The binder covers a largely helical surface of an XRE family transcriptional regulator from Haemophilus parahaemolyticus, where a hydrophobic patch is bordered by charged side chains and the exposed backbone of a loop. It is a minibinder of 94 residues that meets this surface mainly through two helices.

Target sequence: MDNLKPNAKEFYNPSPEYISGLIAIIQNKTGFSLAKIDYMLGLSRGTLRNYMRDPQTDERYRPHPYTVQFTLEELIKNLQAEKSE

Starting binder: EEEEEEEEEELDEYQKPILRKFIRALLKQLKVLLKQKKALKESGEDEEEIEEVDEEIRRVKHYFRRSYRHLDGEDEELLEEFEELEEEEEELEA

Co-folded model of the target and the binder:
């Protein structure tokens, strides 16, 4: 079943914990490293890592934009599609 | 010496189908943004919101182009879908 929310902008969650969870799901399904996921999404290297850093202790932290959240959520849906390849 | 100089030379049979799923997620984002832009223009009210959506559209198109490059032009259906969305965008701007 779906344990993730719809892609509505009102559900934007900029927390590093939230996007880290999305990324972990993608890594579990694909086996890809974080850098590989950056690469496949057309993001600059290190972009996703910066979204996951501790905002209180790491000045490299940047909150993820909603577009990245949406794309990761859609990707998870696409990866969870069981068949119809 | 053998760690991580993983060269991204070519995607293998496993990676290409997954990359297409990544690209489809980007295309879905673009479709949603265009739908949002159309709704905003039809309401005629929120120029500031339209500008925000336009900036997001530009960002997603940039991500698509970088991601699609990794397929080395080998999926014309995805490119055609992207081009159709660009045509829709142009119609909204007319």
């Amino acid at each position: 079943m779906d344990n993730l929310k719809p892609n509505a902008k009102e559900f934007y969650n900029p927390s590093p914990e939230y996007i880290s969870g999305l990324i972990a799901i993608i890594q579990n399904k694909t086996g890809f490293s974080l850098a590989k996921i950056d690469y496949m999404l057309g993001l600059s290297r290190g972009t996703l890592r910066n979204y996951m850093r501790d905002p209180q202790t790491d000045e490299r932290y940047r909150p993820h934009p909603y577009t990245v959240q949406f794309t990761l959520e859609e990707l998870i849906k696409n990866l969870q599609a069981e068949k119809s390849e | 010496e053998e760690e991580e100089e993983e060269e991204e030379e070519e995607l293998d049979e496993y990676q290409k189908p997954i990359l297409r799923k990544f690209i489809r997620a980007l295309l879905k984002q673009l479709k949603v943004l265009l739908k949002q832009k159309k709704a905003l223009k039809e309401s005629g009210e929120d120029e500031e919101e339209i500008e925000e959506v336009d900036e997001e559209i530009r960002r997603v198109k940039h991500y698509f182009r970088r991601s699609y490059r990794h397929l080395d032009g080998e999926d014309e259906e995805l490119l055609e879908e992207f081009e159709e969305l660009e045509e829709e965008e142009e119609e909204l701007e007319a």

All structures and binding effects described here are computed, and none is measured in the laboratory. Each design is made from, and compared with, the best binder so far, called the template. Mutations always refer to the binder.

## Design 1

Y14F, K28R, Q29Y and Y63L are together likely to be neutral for binding, and the starting binder remains the template. On helix 1, removing the Y14 hydroxyl costs a hydrogen bond to the backbone of target T30, and contact with target F32 goes too. R28 gives up target F70 but forms a salt bridge with target E74, while the larger Y29 reaches target Y66. L63, on helix 2, keeps the contact with target L43. These gains and losses may cancel.

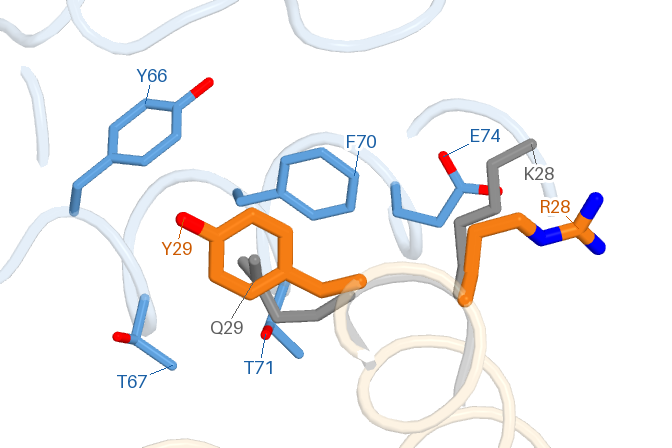
Q29Y and K28R near target Y66, T67, F70 and E74, with old side chains in gray, new ones in orange and target residues in blue. The close-ups each come from a single predicted structure, whose polar contacts are dashed; the text counts only contacts that most of the models share.

## Design 2

F22M, Q29L and R66L leave a weaker predicted binder and are not kept. The F22 ring lies against target F32, I37, M40, L41 and L75, whereas methionine here misses F32 and I37. L66 cannot make the hydrogen bond that arginine donates to the backbone of target G42. L29 adds contact with target Y66. Either loss could contribute, but this design does not separate the mutations.

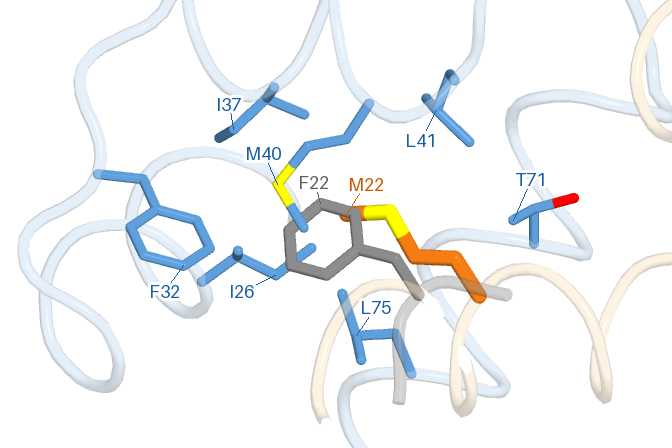
F22M among target F32, I37, M40, L41 and L75.

## Design 3

If we introduce Q29A and R59L, we see tighter predicted binding, and this design becomes the template. A29 retains target F70 but no longer reaches target T67. R59 only grazes target P65 and T67, and L59 has no stable partner. Binder E56 also leaves target T67. These contacts do not explain the gain, although removing long polar side chains might lower the cost of displacing water here.

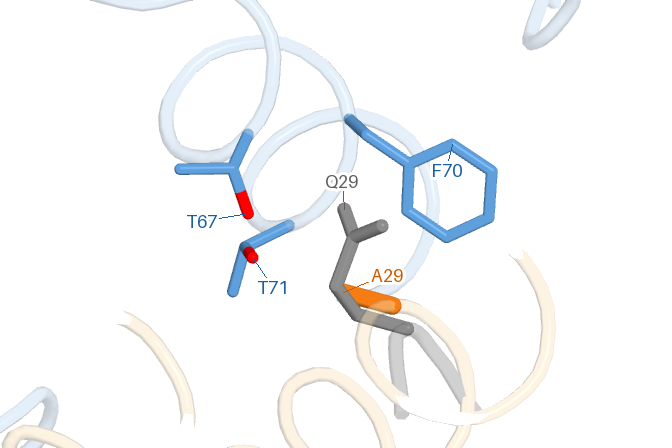
Q29A beside target T67, F70 and T71.

## Design 4

In the Q15D, L33F, Q36K and Y63L variant, the modelled interaction is strengthened, and all four mutations enter the template. D15 turns a hydrogen bond with target K36 into a salt bridge and touches target F32 and M40. Further along helix 1, where leucine scarcely reaches target T67, F33 lies against target Y66, T67 and F70. L63 adds target G42 to its contact with L43, and binder K36 has no lasting partner. The charge pair and the aromatic packing are both plausible causes, though neither is isolated.

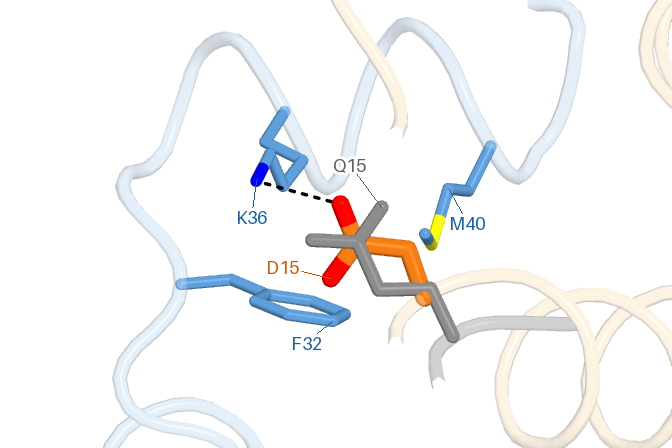
Q15D with target F32, K36 and M40.

## Design 5

E8R, A25L, E56A and V60I are likely to be strongly detrimental to binding, so the template stands. The variant cannot be placed reliably on the target, and its contacts are unknown. In the template, A25 sits against target E74 and L75, and V60 against target T67, while E8 and E56 only brush the surface. Larger side chains at 25 and 60 may crowd closely fitted sites.

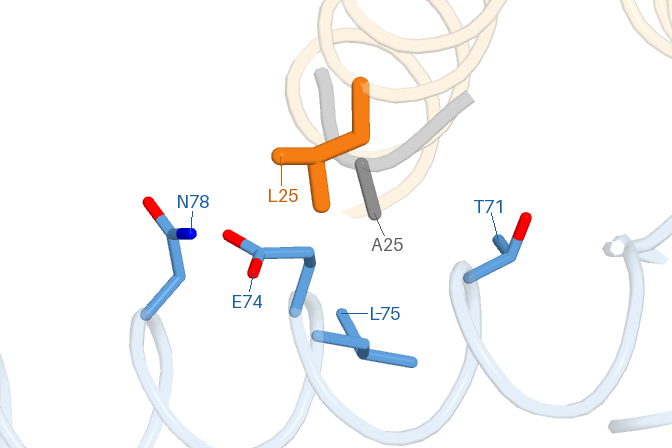
A25L near target T71, E74, L75 and N78.

## Design 6

E9I and H70R leave an about equally good binder in the prediction, and neither is adopted here. In the loop before helix 1, I9 keeps the glutamate's contacts with target A35 and Y39 and adds target K36. R70 retains histidine's hydrogen bond to the backbone of target Y39, but trades the bond to that side chain for one to the backbone of target L43. The exchange appears roughly even.

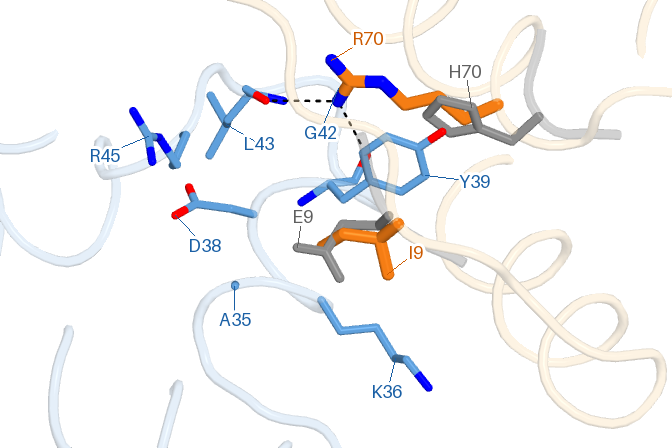
E9I and H70R with target A35, K36, Y39, G42 and L43.

## Design 7

With E9M and L11D introduced, computed binding holds steady and the template is unchanged. M9 keeps target Y39 but loses target A35. The short, charged D11 gives up the packing of leucine against target K36 and Y39. This tolerance suggests that these loop contacts contribute little.

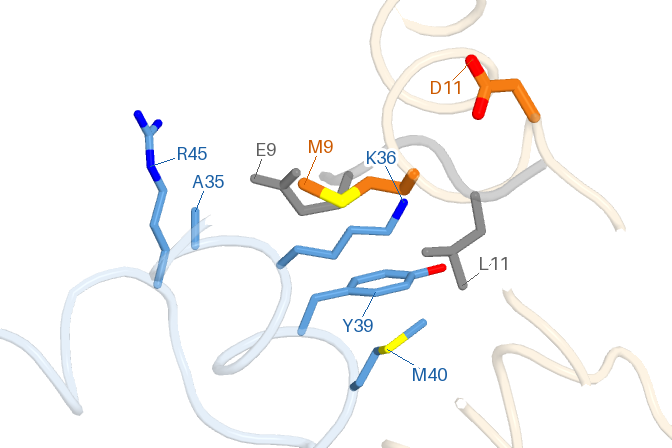
E9M and L11D near target A35, K36, Y39 and M40.

## Design 8

In the F22Y, L26I, A29S and L40M variant, the predicted interaction is greatly weakened, and the mutations are discarded. Y22 brings a hydroxyl to the hydrophobic patch and loses target F32. The β-branched I26 largely withdraws from target T71, to which S29 now forms a hydrogen bond while still touching target F70. Binder position 40 has no stable contact before or after. Burying polar groups and loosening the packing of helix 1 could account for the decline.

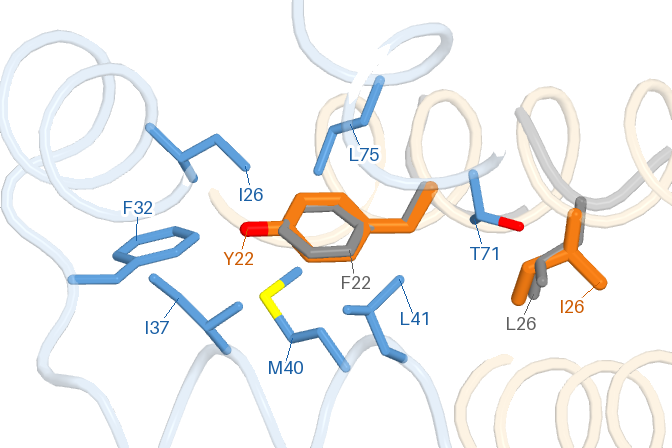
F22Y and L26I among target F32, I37, M40, L41, T71 and L75.

## Design 9

F22Y, R24K, F33H and L63K are expected to be highly detrimental relative to the template, which is retained. No reliable bound arrangement emerges, so only the old contacts inform the result. F22 occupies the hydrophobic patch, F33 covers target Y66, T67 and F70, and L63 rests on target G42 and L43. Making all three more polar probably matters more than the conservative change at R24, which hardly reaches target N78.

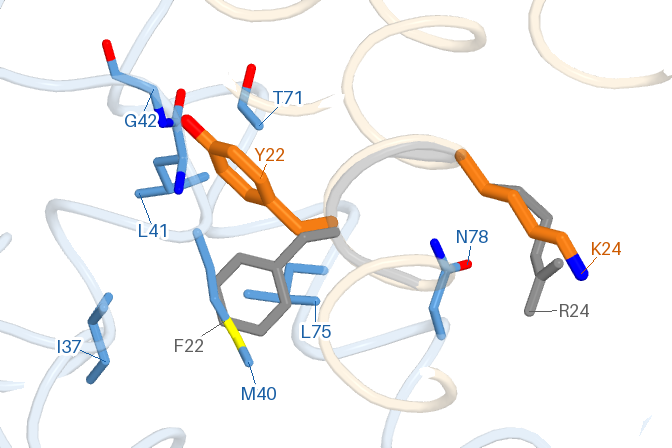
F22Y and R24K laid onto the template's pose, near target I37, M40, L41, L75 and N78.

## Design 10

E9I and L59R leave predicted affinity about the same, and the template stays. I9 again adds target K36. R59 preserves the contacts that leucine makes in this template with target P65 and T67, and gains a hydrogen bond to the latter. Binder S67, however, loses hydrogen bonds to the backbone of target L41 and G42. That arginine can return without evident cost hints that Q29A matters more than R59L in design 3.

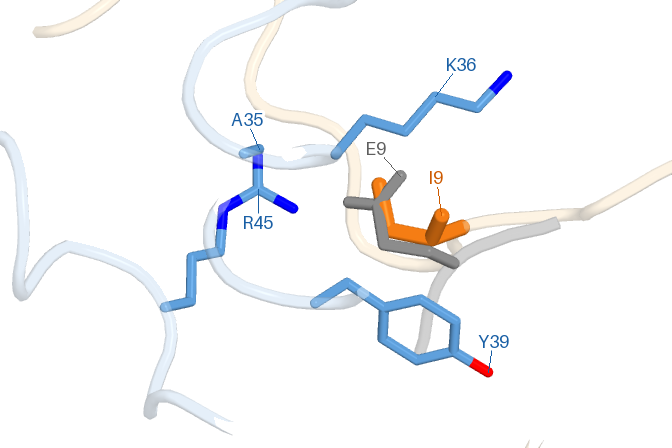
E9I beside target A35, K36, Y39 and R45.

## Design 11

If we introduce E9M and L63Y, modelled binding is steady, and neither is carried forward. M9 adds target K36 and a hydrogen bond to target Y39 involving the backbone. The restored Y63 keeps target L43 and exchanges target G42 for T67 and V68. Nearby, binder R66 gains a hydrogen bond to the target's loop backbone as binder S67 loses bonds there. Position 63 seems to accept either leucine or tyrosine.

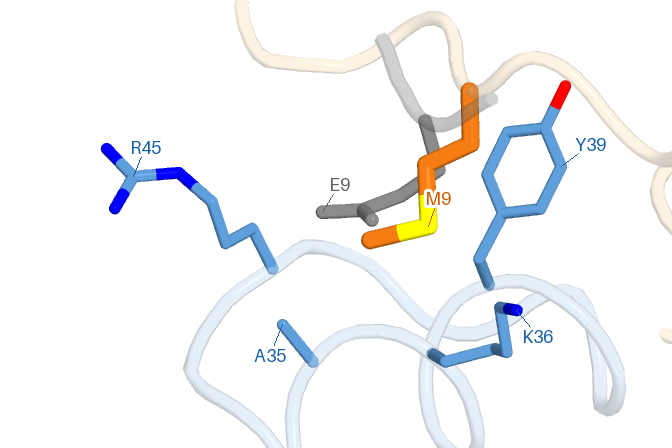
E9M beside target A35, K36, Y39 and R45.

## Design 12

In the E9M and F22M variant, the computed interaction is preserved, with no change of template. M9 adds target K36. M22 loses target I37 but this time keeps target F32, along with M40, L41 and L75. A flexible nonpolar side chain can evidently stand in for the ring here, so F22M alone may not explain design 2.

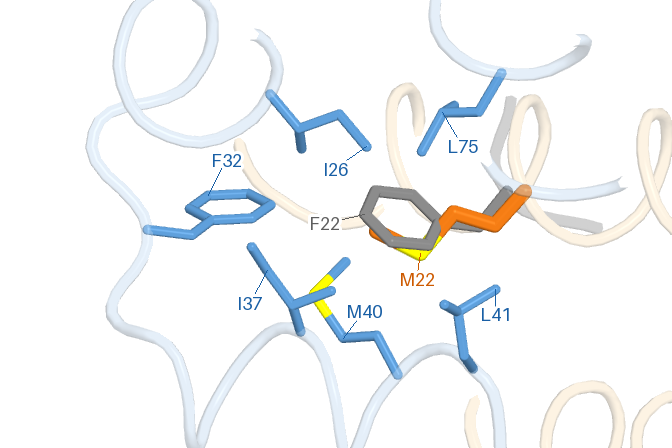
F22M with target I26, F32, I37, M40, L41 and L75.

## Design 13

E49M, E52L and E56D are likely to be neutral for binding and are not retained. Positions 49 and 52 on helix 2 make no stable target contact in either form, so their new hydrophobic groups have little to act on. D56 forms a hydrogen bond with target T67, which glutamate only skims, but brings no evident net benefit.

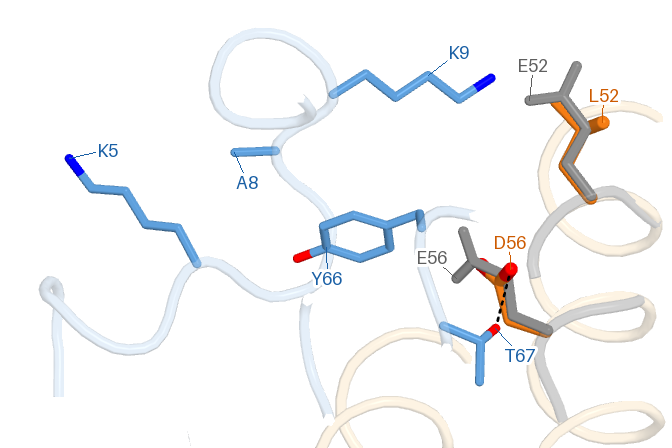
E56D and E52L with target K5, A8, K9, Y66 and T67.

## Design 14

E9I, L40A and L59R give a binder predicted to match the template, which stays in place. I9 again reaches target K36, and both R59 and binder E56 form hydrogen bonds with target T67. Shortening binder L40 removes no stable target contact. As in designs 10 and 13, extra hydrogen bonding to this threonine yields no clear gain, perhaps because it merely replaces bonds to water.

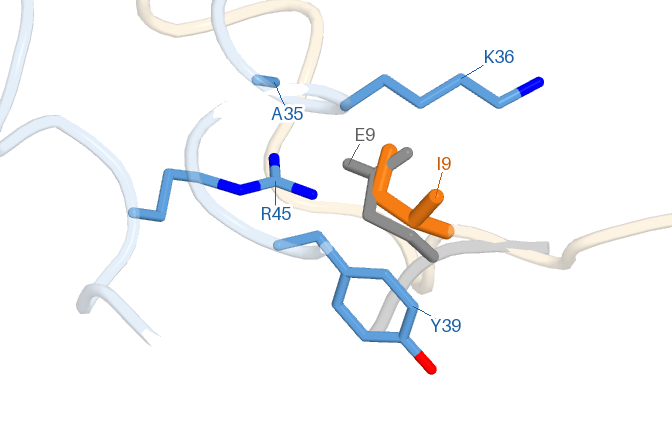
E9I near target A35, K36 and Y39.

## Design 15

On introducing E52N and E56Q, we see steady predicted binding, and the template is kept. Both mutations replace an acid with a neutral amide. N52 still lacks a stable partner, while Q56 gains a backbone hydrogen bond with target T67. The negative charges at these positions appear dispensable.

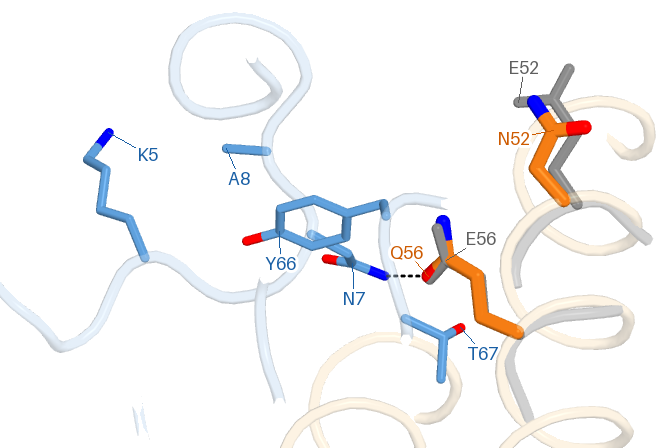
E56Q and E52N with target K5, N7, A8, Y66 and T67.

## Design 16

In the A25E and L59M variant, the modelled interaction is much weaker, and both mutations are dropped. E25 keeps alanine's contacts with target E74 and L75 and reaches target N78, but places its carboxylate close to that of E74. M59 retains target T67 and loses target P65. Binder K21 also loses its hydrogen bond with target N78, and F22 its contact with target I37. Charge repulsion and added bulk at 25 plausibly unsettle helix 1, although A25E is not tested alone.

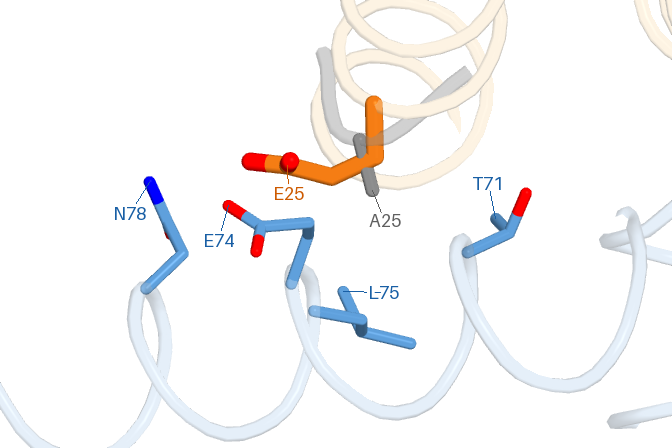
A25E beside target T71, E74, L75 and N78.

## Design 17

E9I, K21L and E56R are likely to be beneficial for binding, and this design becomes the template. L21 preserves the packing and backbone hydrogen bond with target N78 and extends to target E82. R56 settles against target Y66, which glutamate only approaches, and I9 adds target K36. Since E9I also appears in three neutral designs, the gain more probably comes from the added packing at 21, 56 or both.

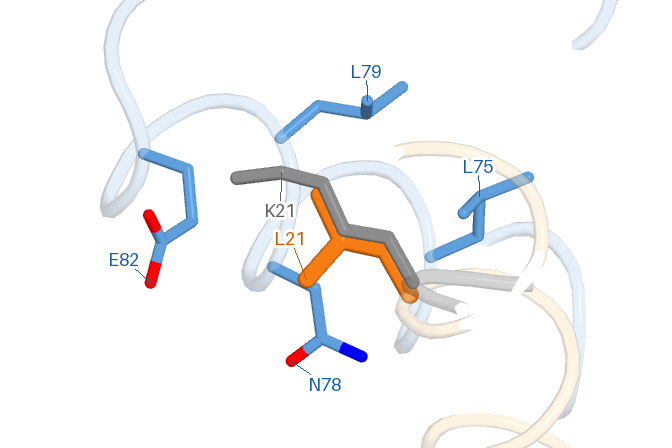
K21L with target L75, N78, L79 and E82.

## Design 18

E10A, L11I, F22D and V32M leave a far weaker predicted binder, and the template stands. The variant has no dependable placement on the target. In the template, E10 grazes target K36, L11 touches target Y39 and M40, V32 meets target F70, and F22 fills the hydrophobic patch. Aspartate at 22 would remove much of that packing and bury a charge, making it the most plausible cause among the four.

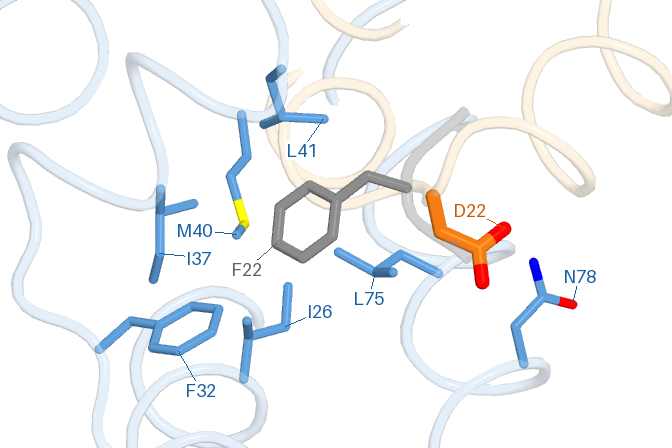
F22D laid onto the template's pose, among target F32, I37, M40, L41 and L75.

## Final design and target preferences

The best binder overall is design 17, which is predicted to bind far better than the starting binder. It carries E9I, Q15D, K21L, Q29A, L33F, Q36K, E56R, R59L and Y63L.

Final binder: EEEEEEEEIELDEYDKPILRLFIRALLKALKVFLKKKKALKESGEDEEEIEEVDERIRLVKHLFRRSYRHLDGEDEELLEEFEELEEEEEELEA

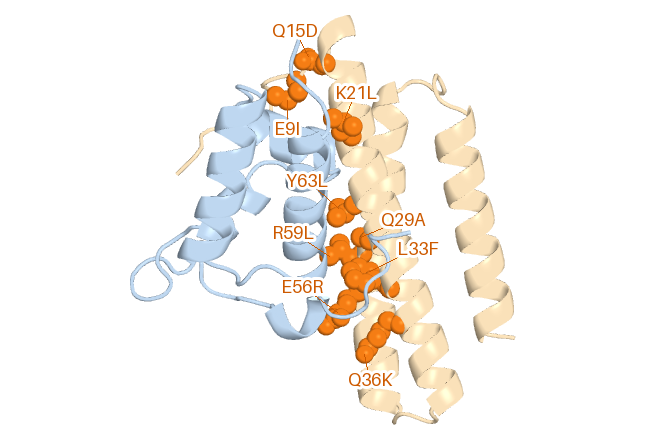
The final complex, with the target in pale blue, the binder in pale orange and side chains that differ from the start as orange spheres.

The predictions favor a mostly nonpolar face on helix 1, centred on F22 against target F32, I37, M40, L41 and L75, with methionine tolerated in one setting. They favor leucine at 26 against target T71, alanine at 25 and 29 where the helices approach closely, and phenylalanine at 33 over target Y66, T67 and F70. At the margins, the improved designs place an acid at 15 beside target K36, leucine at 21 near target N78 and E82, and arginine at 56 on target Y66. Because these mutations arrive in groups, their individual value is inferred.

On helix 2, the predictions accept leucine or arginine at 59 and leucine or tyrosine at 63, while binder R66, S67 and H70 supply hydrogen bonds to the target backbone at G42, M40 and Y39. Changes at binder positions 9, 49 and 52, and extra hydrogen bonds to target T67, appear to offer little. The least favored designs put a hydroxyl or a charge at 22, or a larger residue at 25, including an acid facing target E74, so these are the changes to avoid.